Biochemist: Our target is ScpB from Actinomycetota, a subunit of the SMC-Scp complex that organizes bacterial chromosomes.

Its sequence is: MTDDRKVIEAILLLASEPVPASAIGEVLERPRAEVTGALQELADGYTAEERGFVLREVAGGWRLYTSPDCAPWLERFVSRGGAGRLTTAALEVLAIVAYRGPLARSEIAEIRGVDSDGVVKTLLQRELLKIGPADQGPPMLFSVSEEFLERMGLRSTADLPSLSDFMPDAESVEDMEAKLSPRG

The starting minibinder, 63 residues long, is: MKTYEELFELVKNGELSPEEMADEFNKLLDFLDENNADPESEEYEDKRAGAALLIQLFFARWQ

A model of the two together, with the target as the first chain:
Amino acid sequence: MTDDRKVIEAILLLASEPVPASAIGEVLERPRAEVTGALQELADGYTAEERGFVLREVAGGWRLYTSPDCAPWLERFVSRGGAGRLTTAALEVLAIVAYRGPLARSEIAEIRGVDSDGVVKTLLQRELLKIGPADQGPPMLFSVSEEFLERMGLRSTADLPSLSDFMPDAESVEDMEAKLSPRG
Amino acid sequence: MKTYEELFELVKNGELSPEEMADEFNKLLDFLDENNADPESEEYEDKRAGAALLIQLFFARWQ
């Protein structure tokens, strides 16, 4: 006989978004309260057993996350893939658009002094940039995506730090910029 | 992968090249994007802070 916990684990593994206890209850034909209790027992068990993942309730649903303790190994695993790594050029464009967007492709190219179309395409594919707003019929404009802002823990680009927030001494900021721009 | 404090000290001392900054940002981005890290953990917040620092430094090159 299949254990409800086993089925709950399979559902959590399958899902790509937090799963409400009510949705699991519909599948199992169990009251929501019983499912919530089973979910909490699973979460407590994963933590007590120091598993490679944790179970958390977020935004009214339940989702598996990797354990922070495993981060150094997961970092190496992801880095070995290599695909999709952003170049310094891509990061420059991302930063320019984050702080000065919305911008047209030509404006990005003017700021950088080089054609940036391939880099913009990469950033769109990675969902770090988005198209918009484009309600005026002028050239297409690019902004950082909501996904980027959420990953950075920001409500909007206005919340991005300035260099002075990290280095309140104006001379230190100028010195840092000189070191980071070697071709001056 | 470096902590925010480690990144900040390296930046302050001028010890990160643009290529090293890109490498660190890619590691941080991959962590934030692909490992399903717990968003309420201190480690997640540390990584976000590091990523924000590096984006600002890339922007500073073009002011």
């Amino acid at each position: 006989m299949t254990d409800d916990r086993k089925v709950i684990e399979a559902i959590l593994l399958l899902a790509s978004e937090p799963v409400p206890a009510s949705a699991i209850g519909e599948v199992l034909e169990r009251p929501r309260a019983e499912v919530t209790g089973a979910l909490q027992e699973l979460a407590d068990g994963y933590t007590a057993e120091e598993r490679g993942f944790v179970l958390r309730e977020v935004a009214g649903g339940w989702r598996l996350y990797t354990s922070p303790d495993c981060a150094p190994w997961l970092e190496r695993f992801v880095s070995r893939g290599g695909a999709g790594r952003l170049t310094t050029a891509a990061l420059e464009v991302l930063a320019i658009v984050a702080y000065r967007g919305p911008l047209a492709r030509s404006e990005i190219a003017e700021i950088r002094g080089v054609d940036s179309d391939g880099v913009v395409k990469t950033l769109l594919q990675r969902e770090l940039l988005k198209i918009g707003p484009a309600d005026q019929g002028p050239p297409m404009l690019f902004s950082v995506s909501e996904e980027f802002l959420e990953r950075m823990g920001l409500r909007s680009t206005a919340d991005l730090p300035s260099l002075s927030d990290f280095m309140p001494d104006a001379e230190s900021v100028e010195d840092m910029e000189a070191k980071l721009s070697p071709r001056g | 992968m470096k902590t925010y404090e480690e990144l900040f000290e390296l930046v302050k001392n001028g010890e990160l090249s643009p290529e090293e900054m890109a490498d660190e940002f890619n590691k941080l981005l991959d962590f934030l994007d692909e490992n399903n890290a717990d968003p309420e953990s201190e480690e997640y917040e540390d990584k976000r802070a590091g990523a924000a620092l590096l984006i600002q430094l890339f922007f500073a090159r073009w002011q």

Where does it sit?

Structural biologist: Mainly its second and third helices lie against a largely helical patch of ScpB, with nonpolar L91, L94, A95 and M152 alongside charged R85, E92 and R151. All structures and binding effects here are computed rather than measured, and may be mistaken.

Biochemist: The first round swaps P to I at position 18, N to E at 26 and D to M at 30. What happens?

Structural biologist: The variant is predicted to bind worse. In the starting binder's second helix, N26 hydrogen-bonds to the backbone of target L86, and D30 forms a salt bridge with target R85. Disturbing these may hurt, but the variant cannot be placed reliably. The start remains the incumbent, our best design so far.

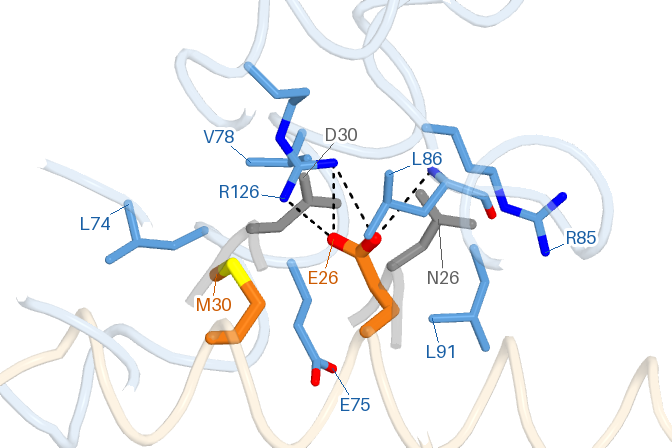
N to E at 26 and D to M at 30 near target V78, R85 and L86, with old side chains gray, new ones orange and target residues blue. Each close-up shows one of several predicted models, with close polar atoms joined by dashes; the text follows the consensus of the predictions, so the two can differ.

Biochemist: What about K to R at position 12, D to G at 23 and F to V at 59?

Structural biologist: That is a large predicted loss. Of the original residues, only F59 in the third helix makes substantial contact, against target A95, Y99 and R100. Glycine might also destabilize the second helix, but the new arrangement is uncertain and no swap can be singled out.

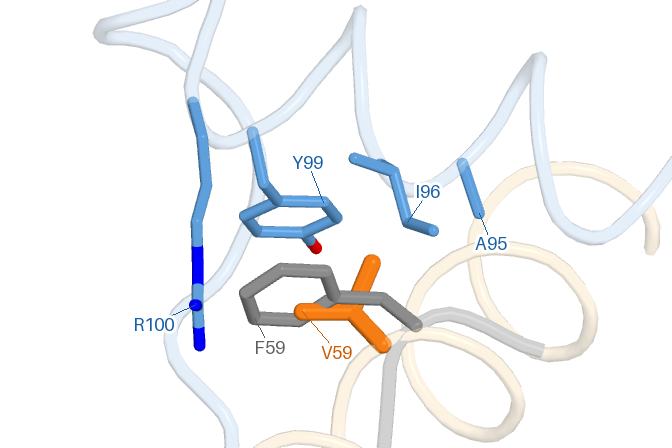
F to V at 59, beside target A95, Y99 and R100.

Biochemist: And L to D at position 29, I to L at 55 and F to V at 59?

Structural biologist: Together they are predicted to be deleterious. Binder L29 normally rests on target L128, and binder I55 on target L94, A95 and Y99. Burying aspartate's charge could be costly, though there is no dependable model of this complex.

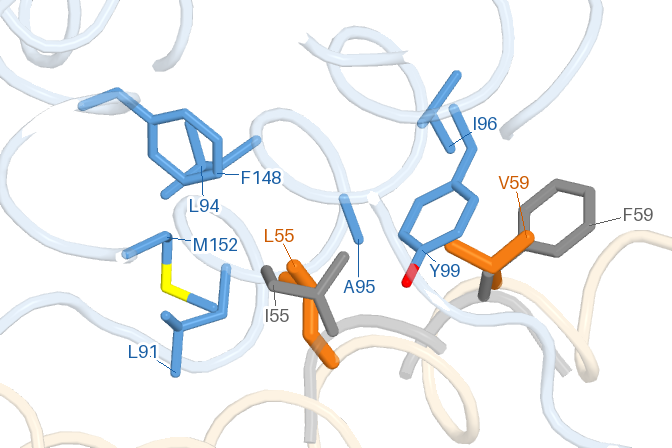
I to L at 55 and F to V at 59, near target L94, A95 and Y99.

Biochemist: How does F to M at position 58 fare?

Structural biologist: It is predicted to bind more tightly and becomes the incumbent. Methionine keeps the ring's contacts with target L91 and E92 but trades T88 for A95. A flexible chain may fit this target helix better, even though binder D30 loses its salt bridge.

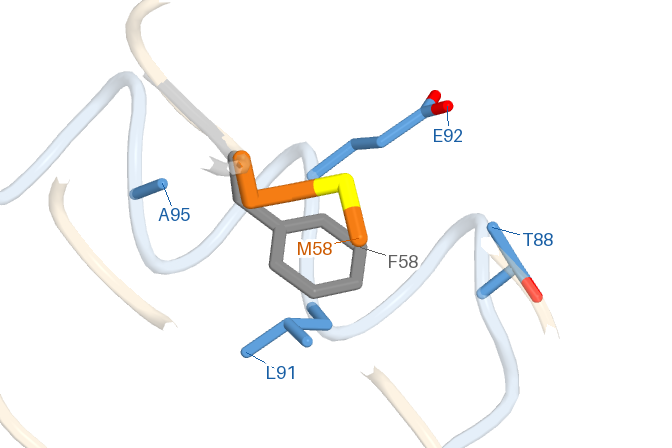
F to M at 58, with target T88, L91, E92 and A95.

Biochemist: Next, A to R at position 52?

Structural biologist: A predicted gain, and it is carried forward. Alanine only grazes target M152, whereas arginine lies against M152 and L154 and hydrogen-bonds to the M152 backbone. Its long stem and polar tip probably both contribute.

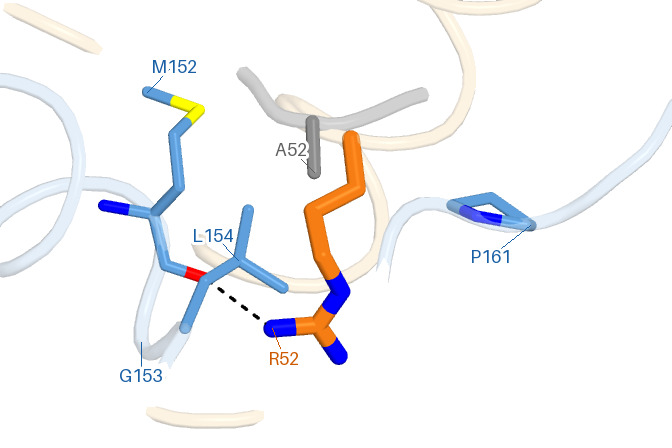
A to R at 52, beside target M152 and L154.

Biochemist: What does W to F at position 62 do?

Structural biologist: It is predicted to be beneficial, so it joins the incumbent. Both rings touch target I96 and I111, but phenylalanine meets E92 and R112 in place of R100. The smaller ring may settle more comfortably there.

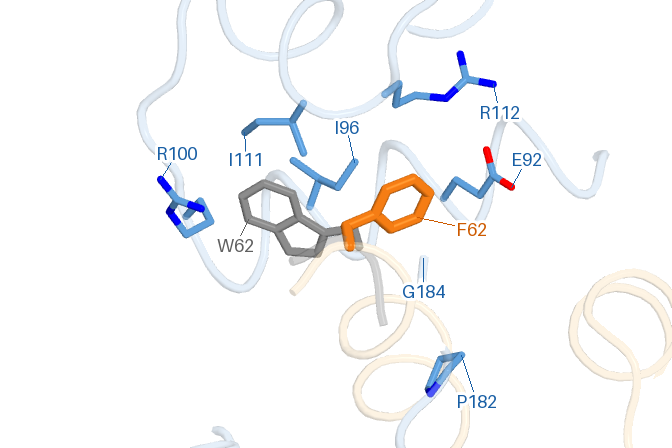
W to F at 62, among target E92, I96, R100, I111 and R112.

Biochemist: Now F to D at position 25, D to Y at 30 and M to I at 58?

Structural biologist: This variant is predicted to bind far more weakly. Binder F25 nestles among target L86, L91, L94 and M152, while aspartate retains only L91. The binder shifts, and its N26 loses the backbone hydrogen bond. Tyrosine adds contacts and isoleucine keeps methionine's partners, so I suspect the aspartate, although the swaps come together.

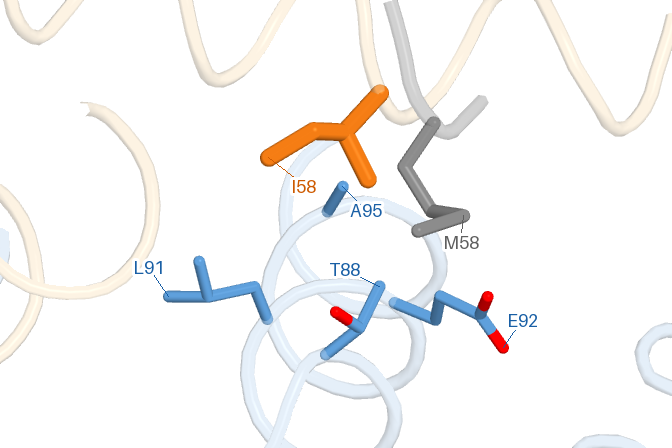
M to I at 58, against target L91, E92 and A95.

Biochemist: And F to A at position 25 alone?

Structural biologist: It is predicted to bind worse. Alanine also reaches only target L91, the binder moves, and its I55 leaves target Y99 and F148. The large ring seems to anchor the binder in that hydrophobic cluster.

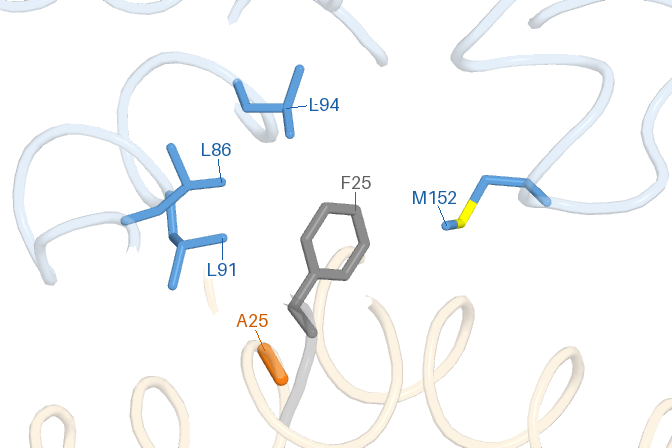
F to A at 25, with target L86, L91, L94 and M152.

Biochemist: What about F to A at position 59?

Structural biologist: That is predicted to be neutral, and the incumbent stays. Alanine keeps target A95 and Y99, loses I96 and R100, and picks up L163. The ring appears dispensable, so its removal alone is unlikely to explain the earlier rounds with valine here.

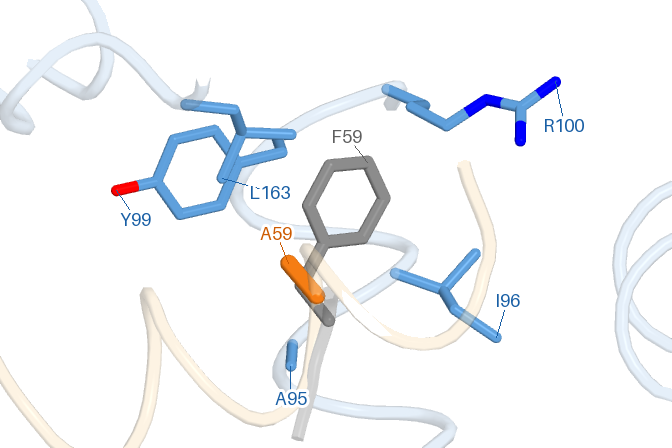
F to A at 59, near target A95, I96, Y99, R100 and L163.

Biochemist: How about A to H at position 49?

Structural biologist: It is predicted to bind about as well, and is not kept. Neither side chain makes lasting contact with ScpB, which probably explains the indifference.

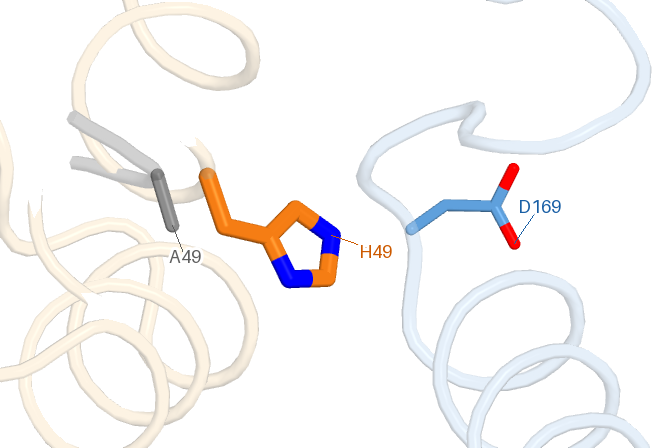
A to H at 49, shown with target D169.

Biochemist: And L to Y at position 32?

Structural biologist: The swap is predicted to be deleterious. Leucine just brushes target R151, and tyrosine just brushes E150. Elsewhere, binder R48 loses its hydrogen bond to the target's R151 backbone, but other contacts form, so the cause is unclear.

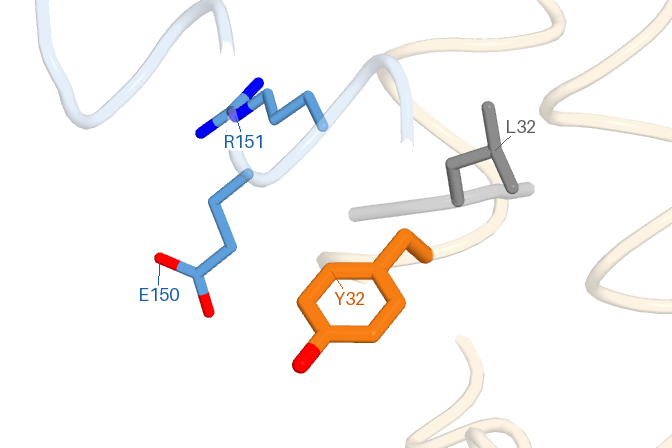
L to Y at 32, near target E150 and R151.

Biochemist: What follows from R to V at position 48?

Structural biologist: A predicted loss. Arginine hydrogen-bonds to the backbones of target E150 and R151 and lies against M152 and G153. Valine keeps only M152. This end of a target helix seems to favor a hydrogen-bond donor, which valine's side chain lacks.

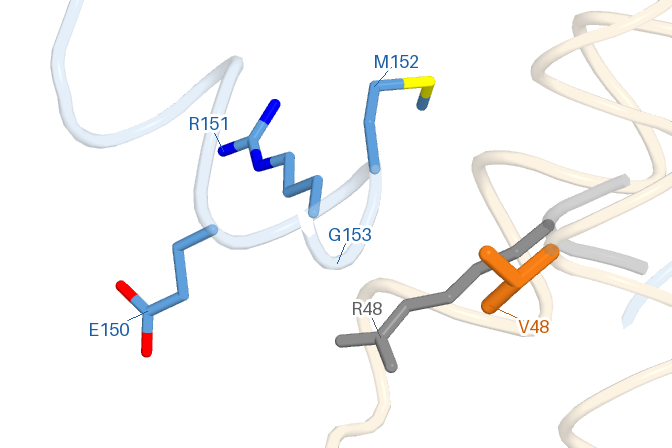
R to V at 48, beside target E150, R151, M152 and G153.

Biochemist: Then R to S at position 48, Q to F at 56 and F to A at 59?

Structural biologist: The combination is predicted to be neutral, leaving the incumbent in place. Serine preserves the hydrogen bond to target R151, phenylalanine covers target Y99, L163 and F166 as glutamine does, and alanine still touches A95 and Y99. Enough of the interface apparently survives.

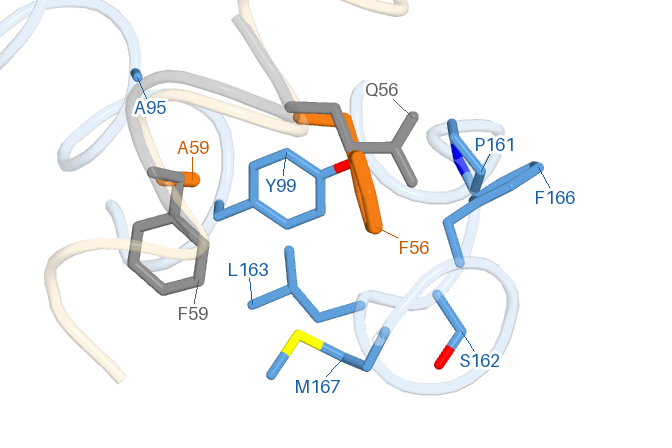
Q to F at 56 and F to A at 59, with target A95, Y99, L163 and F166.

Biochemist: What about R to Q at position 48, Q to T at 56 and L to A at 57?

Structural biologist: This design is predicted to bind better and becomes the incumbent. Glutamine at 48 holds the bond to target R151. Threonine gives up target P161 and L163 but hydrogen-bonds to Y99, while alanine loses leucine's contact with target L180. The binder shifts, bringing its V11 onto target F166. Smaller side chains may permit better seating, but no single swap can take the credit.

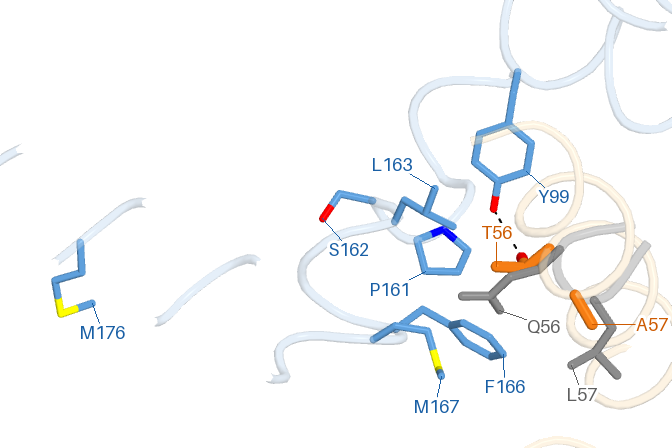
Q to T at 56 and L to A at 57, near target Y99, L163 and F166.

Biochemist: And N to L at position 36?

Structural biologist: Predicted binding is essentially unchanged, so asparagine stays. It has no stable partner, whereas with leucine this loop's backbone hydrogen-bonds to target T66, and binder D38 pairs with target R56. Extra contacts at the rim need not bring a predicted gain.

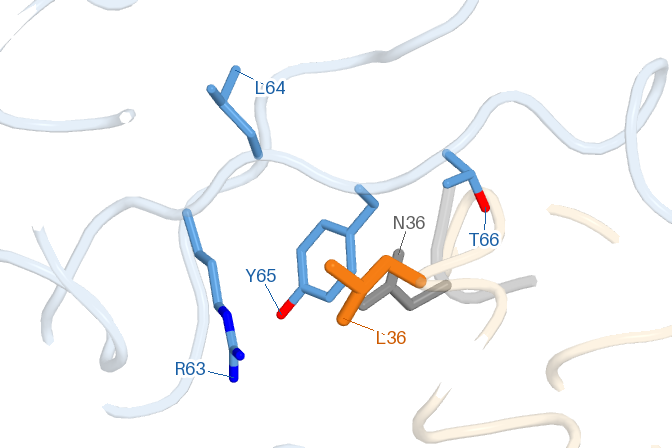
N to L at 36, beside target R63, Y65 and T66.

Biochemist: Which design ranks highest overall?

Structural biologist: The one carrying Q48, R52, T56, A57, M58 and F62. It is predicted to bind far more tightly than the start, with a confidently modelled interface.

Its sequence is: MKTYEELFELVKNGELSPEEMADEFNKLLDFLDENNADPESEEYEDKQAGARLLITAMFARFQ

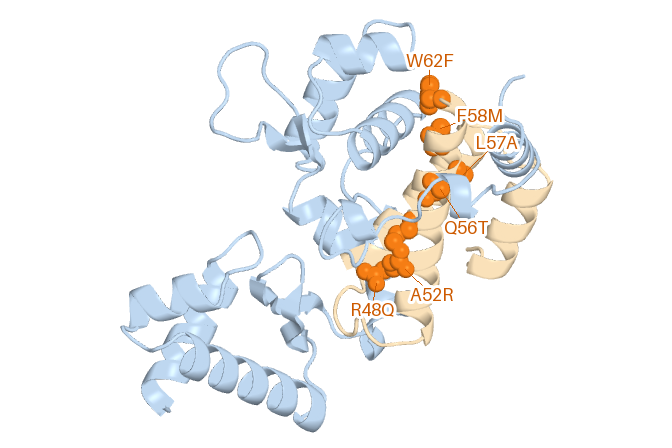
The final complex, with ScpB pale blue, the binder pale orange and side chains that differ from the start as orange spheres.

Biochemist: So what does this target want from a binder?

Structural biologist: The predictions favor a large hydrophobic anchor at binder position 25, against target L86, L91, L94 and M152, with flexible methionine at 58 and phenylalanine rather than tryptophan at 62. They also favor hydrogen-bond donors at binder positions 48 and 52, reaching the backbone of target R151 and M152. A small polar residue at 56, facing target Y99, and alanine at 57 are supported only in combination with glutamine at 48. Binder N26, L29 and I55 look worth keeping, though that evidence also comes from grouped swaps. Positions 36 and 49 show some tolerance, and 59 accepts alanine. The predictions argue against a small or charged residue at 25, valine at 48 and tyrosine at 32.